# Substitutions in a helical minibinder against an archaeal PaREP1/PaREP8 protein

The starting design was a 64-residue minibinder that laid two helices across a mostly helical face of its target, a PaREP1/PaREP8 family protein from Thermoproteaceae.

Target sequence: MYEVIVKFVETGDYAYLEQAAREALRSGAYLEHVLDLILLTPAEELPPSAKRLAAGVKRVVKSAGCGALPPRLVVPCEIAKRRLGLIEVDEEEVPEVETLGVARVVYAFCKAVGVIVQ

Starting binder: SSKEERLEELRAILNAWQKAYAKQVMAVYERNGGKPTEDDKEKLFIISLRIEALEEEIRELEAQ

Computed backbone of the complex, before any changes:
Amino acid sequence: MYEVIVKFVETGDYAYLEQAAREALRSGAYLEHVLDLILLTPAEELPPSAKRLAAGVKRVVKSAGCGALPPRLVVPCEIAKRRLGLIEVDEEEVPEVETLGVARVVYAFCKAVGVIVQ
Amino acid sequence: SSKEERLEELRAILNAWQKAYAKQVMAVYERNGGKPTEDDKEKLFIISLRIEALEEEIRELEAQ
Repeated sequence: MYEVIVKFVETGDYAYLEQAAREALRSGAYLEHVLDLILLTPAEELPPSAKRLAAGVKRVVKSAGCGALPPRLVVPCEIAKRRLGLIEVDEEEVPEVETLGVARVVYAFCKAVGVIVQ
Repeated sequence: SSKEERLEELRAILNAWQKAYAKQVMAVYERNGGKPTEDDKEKLFIISLRIEALEEEIRELEAQ
């Protein structure tokens, strides 16, 4: 699992980020690290489908209160607030959650912080 | 052993981020004559936040 994260950080290859997201969801390990990676990825480096994902991530993060979160989620929240505060998103462009592991990590974050109904 | 395995994994991830930081610094020097753009500064800052968080996580685990 962690090896896929290392490969993504070293190469910038989005396929490793998607793989890391799917594995993190399956195992429950390193979810907050994968969320950080998603939030650090510049929009111009994401595949076109991932641009719609950025809309979902920004909507989630706008609703999150960082100070009340579990310690593991505070850093992702602060990064998201900084990275995504400049991007306007359309709520109706959020991609299908089950087809993208990255999107599913975002929804897991939303549920963990109570932004969406569990 | 579980603690040792976790520390090893976290240190490998940290090393990857440290290499990514150094690589970004070198890219700035090679591309911009050493003058970072605002985007360059933001990328470096965000990588440093993740490095600091990992260092803290490792320290906390080591203290257990």

On the binder's first helix, Ala12, Ile13 and Ala16 covered a patch around target Tyr2 and Val6, while Trp17 rested against target Val9, Leu37 and Leu40. On the second, Ile46 also met target Leu40, and Arg50 formed a salt bridge with target Asp36.

All structures and binding effects here came from computation rather than experiment. Each mutant was compared with its parent, the best design up to that point.

## Arginine 50 to histidine

Predicted binding was about unchanged. Histidine gave up the salt bridge to target Asp36 but lay against both Asp36 and His33, hydrogen bonding to each in a shifted pose. Those contacts may have compensated for the lost charge. The parent kept arginine.

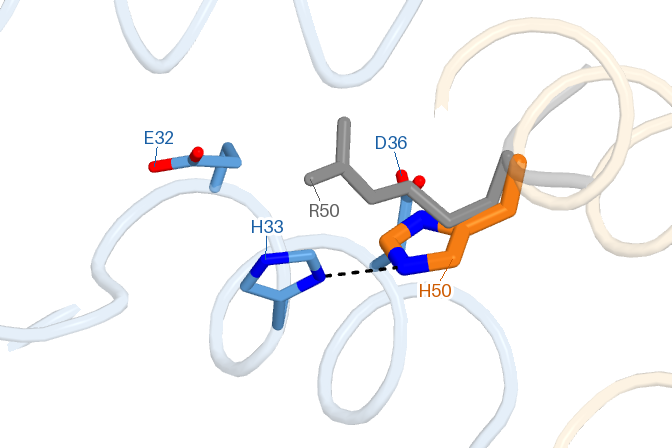
Arginine 50 (gray) to histidine (orange), with target Glu32, His33 and Asp36 (blue) and the old binder laid onto the new pose. Here and below, any dashes link polar atoms that lie close in one sampled model; the description keeps to bonds found in a majority of the models.

## Glutamate 57 to glutamine

This mutant was a better predicted binder and became the parent. Glutamate had bonded to target His33 and Arg72 but sat near the like charge of target Glu32. Glutamine held no steady contact, and the pose shifted. Relief from repulsion plausibly outweighed the lost bonds.

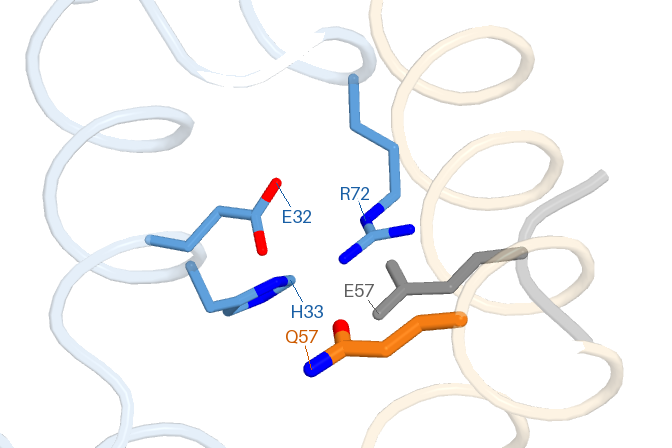
Glutamate 57 to glutamine, with target Glu32, His33 and Arg72.

## Glutamate 42 to tyrosine and glutamine 57 to aspartate

The double mutant was expected to be a far weaker binder and could not be placed reliably on the target. Tyrosine removed the charge that had paired with target Arg83, while aspartate put an acid back at position 57. Either could have been responsible, and neither was kept.

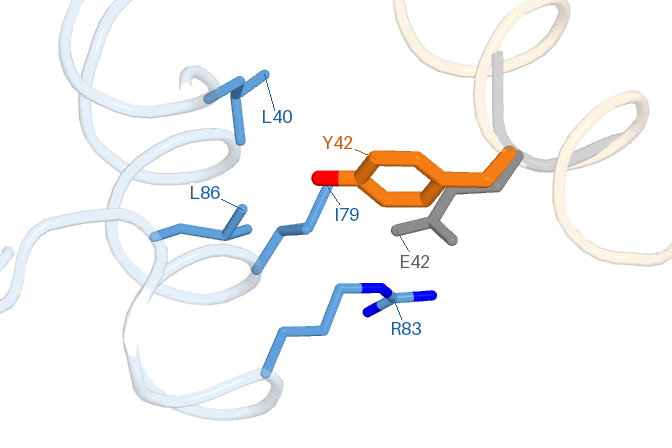
Glutamate 42 to tyrosine, overlaid on the parent's pose, with target Leu40, Ile79, Arg83 and Leu86.

## Leucine 49 to asparagine and glutamate 60 to leucine

Together these gave a better predicted binder, and both were carried forward. Neither position had made a steady contact before; afterward Asn49 only grazed target Pro76 and Leu60 still made none. Elsewhere, binder Ile46 reached target Leu39 and binder Glu56 reached target Val117. The benefit may have been indirect and could not be assigned to either substitution.

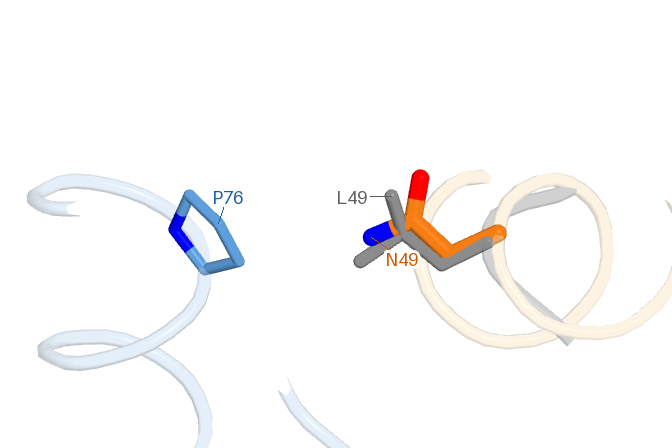
Leucine 49 to asparagine, with target Pro76 and the old binder superimposed on the new pose.

## Tryptophan 17 to threonine

A far poorer predicted binder resulted, with no dependable pose. The indole had spanned target Val9, Asp36, Leu37 and Leu40, and threonine was probably much too small to cover that largely hydrophobic surface.

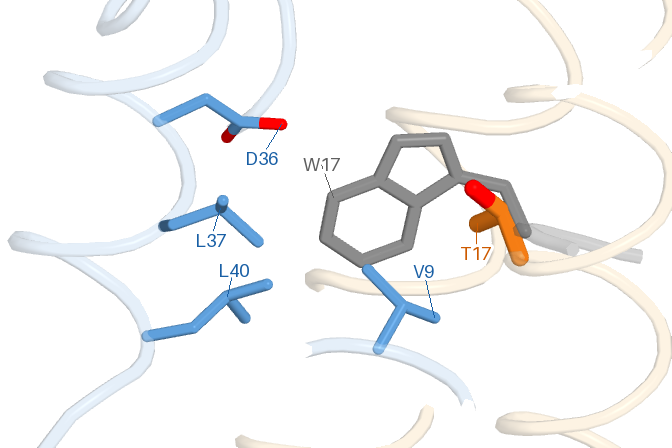
Tryptophan 17 to threonine, with target Val9, Asp36, Leu37 and Leu40.

## Glutamate 42 to tryptophan

With tryptophan here, the design was expected to be a weaker binder. Glutamate had formed salt bridges with target Arg82 and Arg83. The new ring lay against target Leu39, Pro76, Ile79, Ala80 and Arg83 and hydrogen bonded to the Leu39 backbone. Broader contact apparently did not repay the lost charge pairing, and glutamate stayed.

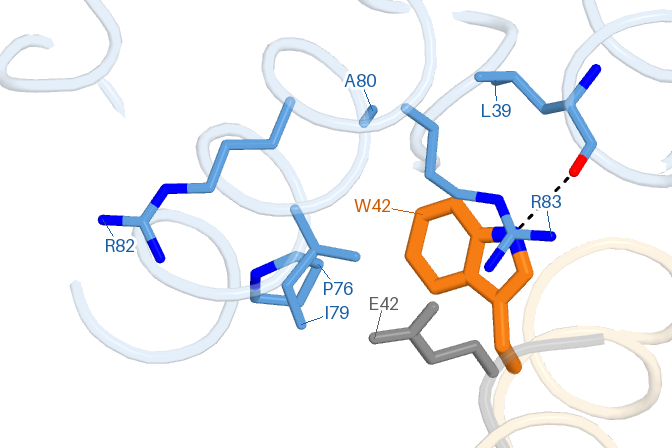
Glutamate 42 to tryptophan, with target Leu39, Pro76, Ile79, Ala80, Arg82 and Arg83.

## Glutamate 9 to valine and isoleucine 46 to phenylalanine

This pair made a much poorer predicted binder. Val9 still touched target Tyr2 but lost the hydrogen bond to target Tyr30. Where Ile46 had nestled against target Leu39 and Leu40, phenylalanine only brushed Leu40 and Val113. The pose moved, and the binder's first helix lost contacts with target Tyr2, Val6 and Val9. The ring may have fitted badly, though this mutant could not separate the two effects.

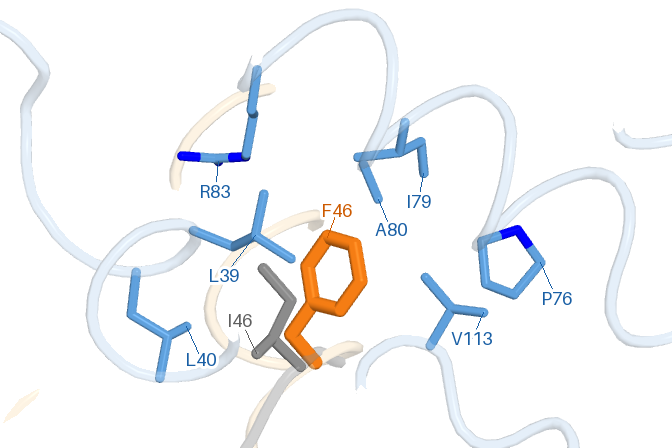
Isoleucine 46 to phenylalanine, with target residues including Leu39, Leu40, Ile79 and Val113.

## Isoleucine 13 to leucine

The leucine mutant was expected to be a stronger binder and took over as parent. It kept isoleucine's contacts with target Tyr2, Tyr30 and His33 and added Ile5. Binder Trp17 also gained a hydrogen bond to target His33, and binder Lys19 a salt bridge to target Glu10. Leucine branches farther from the backbone and generally suits helices better, which may have helped this helix settle.

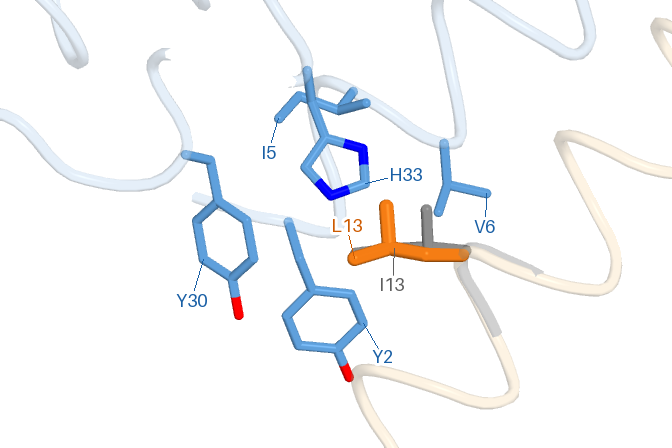
Isoleucine 13 to leucine, with target Tyr2, Ile5, Val6, Tyr30 and His33.

## Tryptophan 17 to alanine and glutamate 42 to glutamine

The outcome was a far poorer predicted binder whose placement was uncertain. Alanine removed the ring that had met target His33, Asp36, Leu37 and Leu40, and glutamine neutralized the partner of target Arg82 and Arg83. Given the earlier single mutants at these positions, both losses may have contributed.

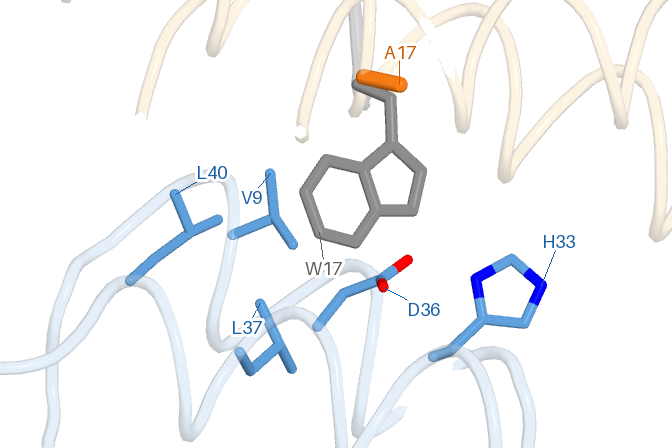
Tryptophan 17 to alanine, overlaid on the parent's pose, with target Val9, His33, Asp36, Leu37 and Leu40.

## Arginine 50 to serine

Serine was expected to make a much weaker binder. Arginine had stretched along target Glu32 and His33 while pairing with Asp36, whereas serine offered only a hydrogen bond to Asp36. Binder Glu56 and Gln57, both now touching target Val117 in the parent, lost that contact too. Since histidine had been tolerated earlier, reach may have mattered more than charge alone.

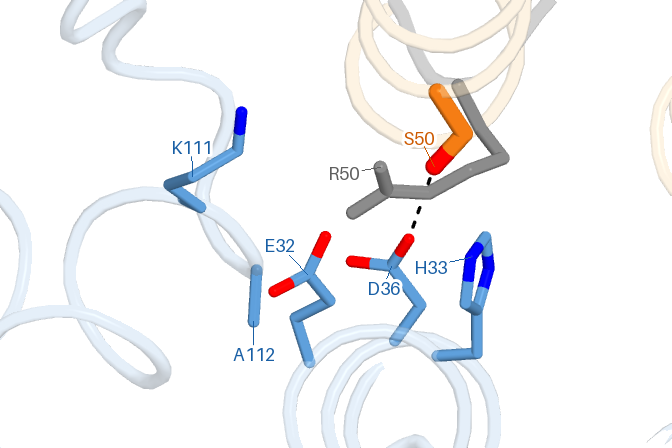
Arginine 50 to serine, with target Glu32, His33, Asp36, Lys111 and Ala112.

## Glutamate 9 to valine

On its own, this gave neither a better nor a poorer predicted binder, and it was not adopted. Valine stayed against target Tyr2 but let go of Tyr30, so that hydrogen bond appeared dispensable. This pointed to Phe46 as the likelier problem in the earlier pair, although the parent had since changed.

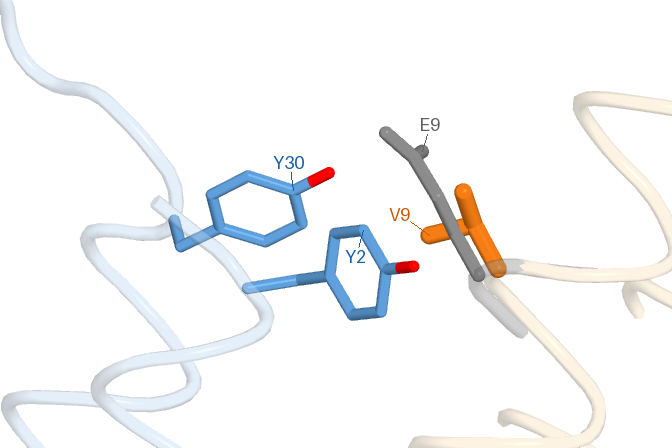
Glutamate 9 to valine, with target Tyr2 and Tyr30.

## Alanine 53 to tyrosine

The mutant was a poorer predicted binder. Alanine had only skimmed target Val117, while tyrosine leaned on target Lys111 and Val115 and hydrogen bonded to the lysine. These added contacts did not explain the decline.

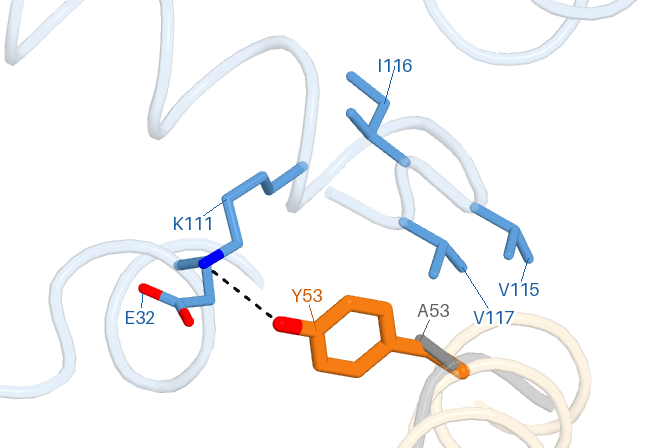
Alanine 53 to tyrosine, with target Glu32, Lys111, Val115, Ile116 and Val117.

## Arginine 50 to threonine

Threonine produced a far poorer predicted binder. Like serine, it hydrogen bonded to target Asp36 without reaching Glu32 or His33, and the binder again lost its hold on target Val117. A short hydroxyl side chain seemed unable to fill this site.

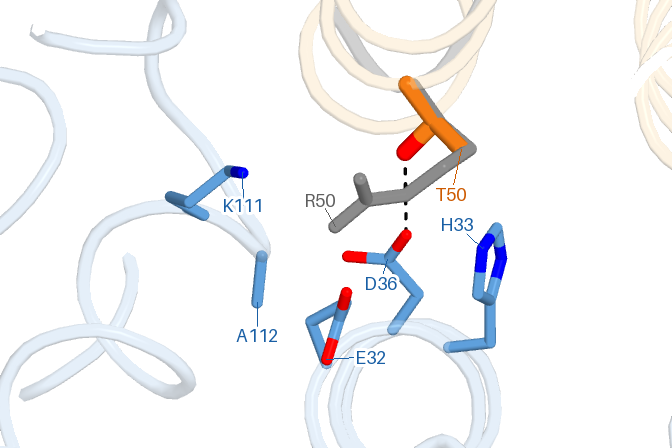
Arginine 50 to threonine, with target Glu32, His33, Asp36, Lys111 and Ala112.

## Lysine 43 to arginine and arginine 50 to glutamate

This combination was expected to be a far weaker binder, and no trustworthy pose emerged. Lys43 had rested on target Leu40, and its replacement conserved the charge. Glu50 put an acid where arginine had faced target Glu32 and Asp36, making repulsion a plausible cause, though its effect was not isolated.

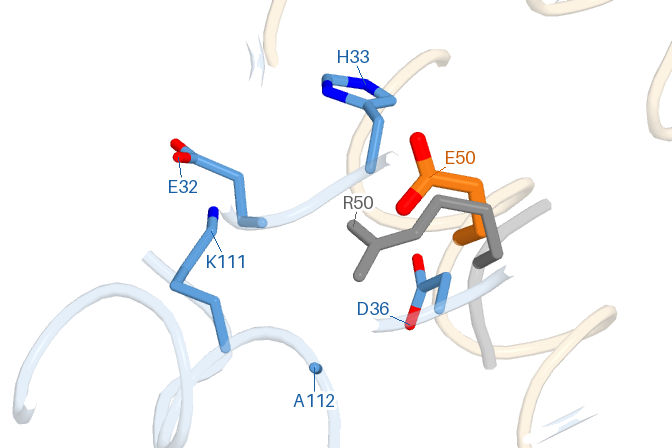
Arginine 50 to glutamate, with target Glu32, His33, Asp36, Lys111 and Ala112.

## Glutamate 9 to leucine

Leucine here made a much poorer predicted binder. It kept target Tyr2 and lost Tyr30, just as the tolerated valine had, so the local contacts did not explain the difference. Farther along, binder Ala16 parted from target Val9 and binder Lys23 from the target Glu10 backbone, perhaps reflecting a less well seated helix.

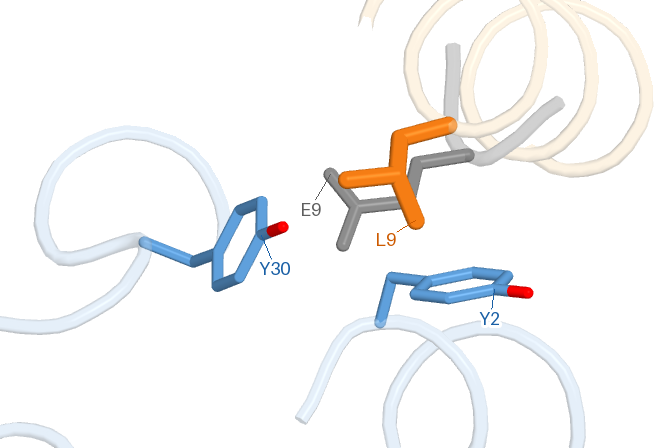
Glutamate 9 to leucine, with target Tyr2 and Tyr30.

## Phenylalanine 45 to alanine and isoleucine 46 to alanine

The two alanines were expected to give a far weaker binder, and its position on the target was unresolved. Phe45 had covered target Pro76 and Ile79, and Ile46 had met target Asp36, Leu40 and Ile79. Trimming both probably removed much of the second helix's hydrophobic contact, with the share of each unknown.

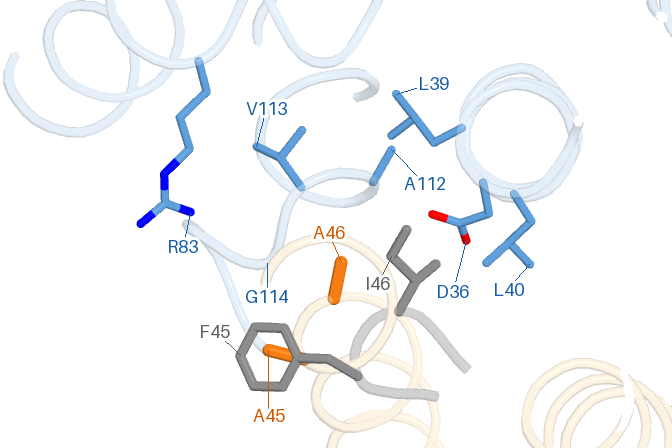
Phenylalanine 45 and isoleucine 46 to alanine, with target residues including Asp36, Leu39, Leu40 and Arg83.

## Lysine 19 to histidine

Predicted binding stayed about level, and lysine was retained. Histidine lost the salt bridge to target Glu10 and found no steady partner, suggesting that this ion pair contributed little.

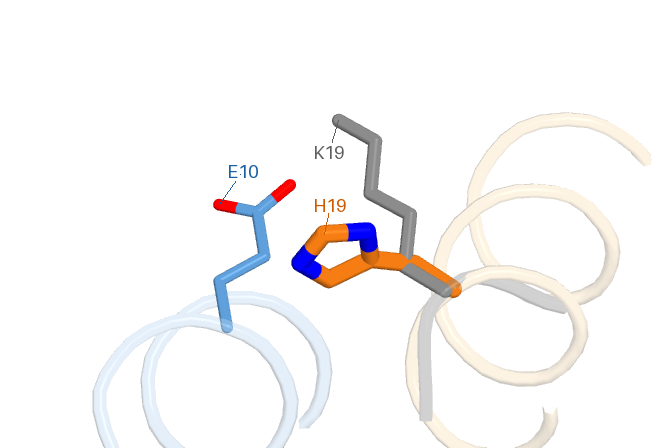
Lysine 19 to histidine, with target Glu10.

## Isoleucine 46 to leucine and arginine 50 to leucine

This mutant was a far poorer predicted binder and lacked a reliable pose. Leu46 changed the shape that had fitted target Asp36, Leu40 and Ile79, while Leu50 had no polar group to replace the salt bridge to target Asp36. Either substitution, or both, could have caused the drop.

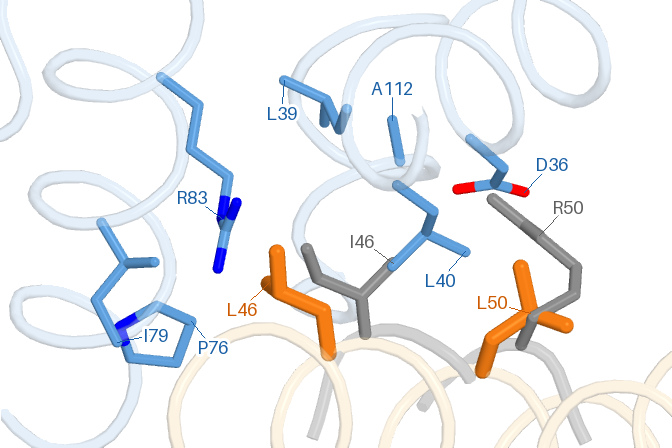
Isoleucine 46 and arginine 50 to leucine, with target residues including Asp36, Leu39, Leu40 and Ile79.

## The best design and what the target favored

The best design combined isoleucine 13 to leucine, leucine 49 to asparagine, glutamate 57 to glutamine and glutamate 60 to leucine. It was a far better predicted binder than the start, with a confidently modelled interface.

Final binder: SSKEERLEELRALLNAWQKAYAKQVMAVYERNGGKPTEDDKEKLFIISNRIEALEEQIRLLEAQ

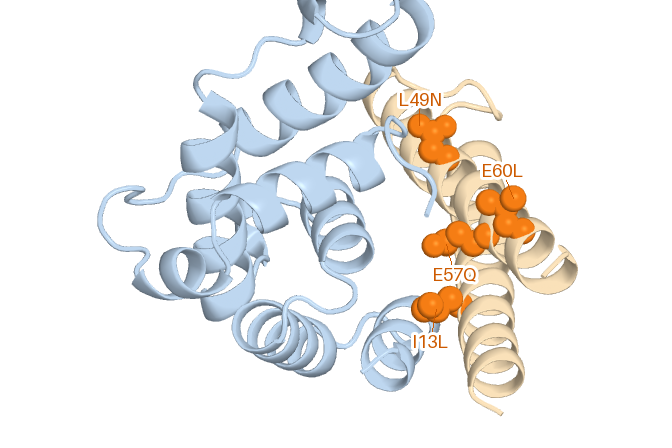
The final complex, with the target pale blue, the binder pale orange and side chains that differ from the start as orange spheres.

On the binder's first helix, the predictions favored tryptophan at 17 over target Leu37 and Leu40, and leucine at 13 among target Tyr2, Ile5 and Tyr30. On the second, they favored keeping the hydrophobic Phe45 and Ile46 together against target Leu40, Pro76 and Ile79.

Around that core, they preferred an acid at binder position 42, facing target Arg82 and Arg83, and neutral glutamine over glutamate at 57. Position 50 did best with a polar side chain able to reach both target His33 and Asp36, either arginine or, in the starting design, histidine. Binder Asn49 and Leu60 were supported only as a pair.

The predictions argued against small residues at binder positions 17 and 50, large aromatics at 42 and 53, and leucine at 9, although valine at 9 and histidine at 19 were tolerated. Extra contact alone was a poor guide, since both Trp42 and Tyr53 touched more of the target and gave poorer predicted binders.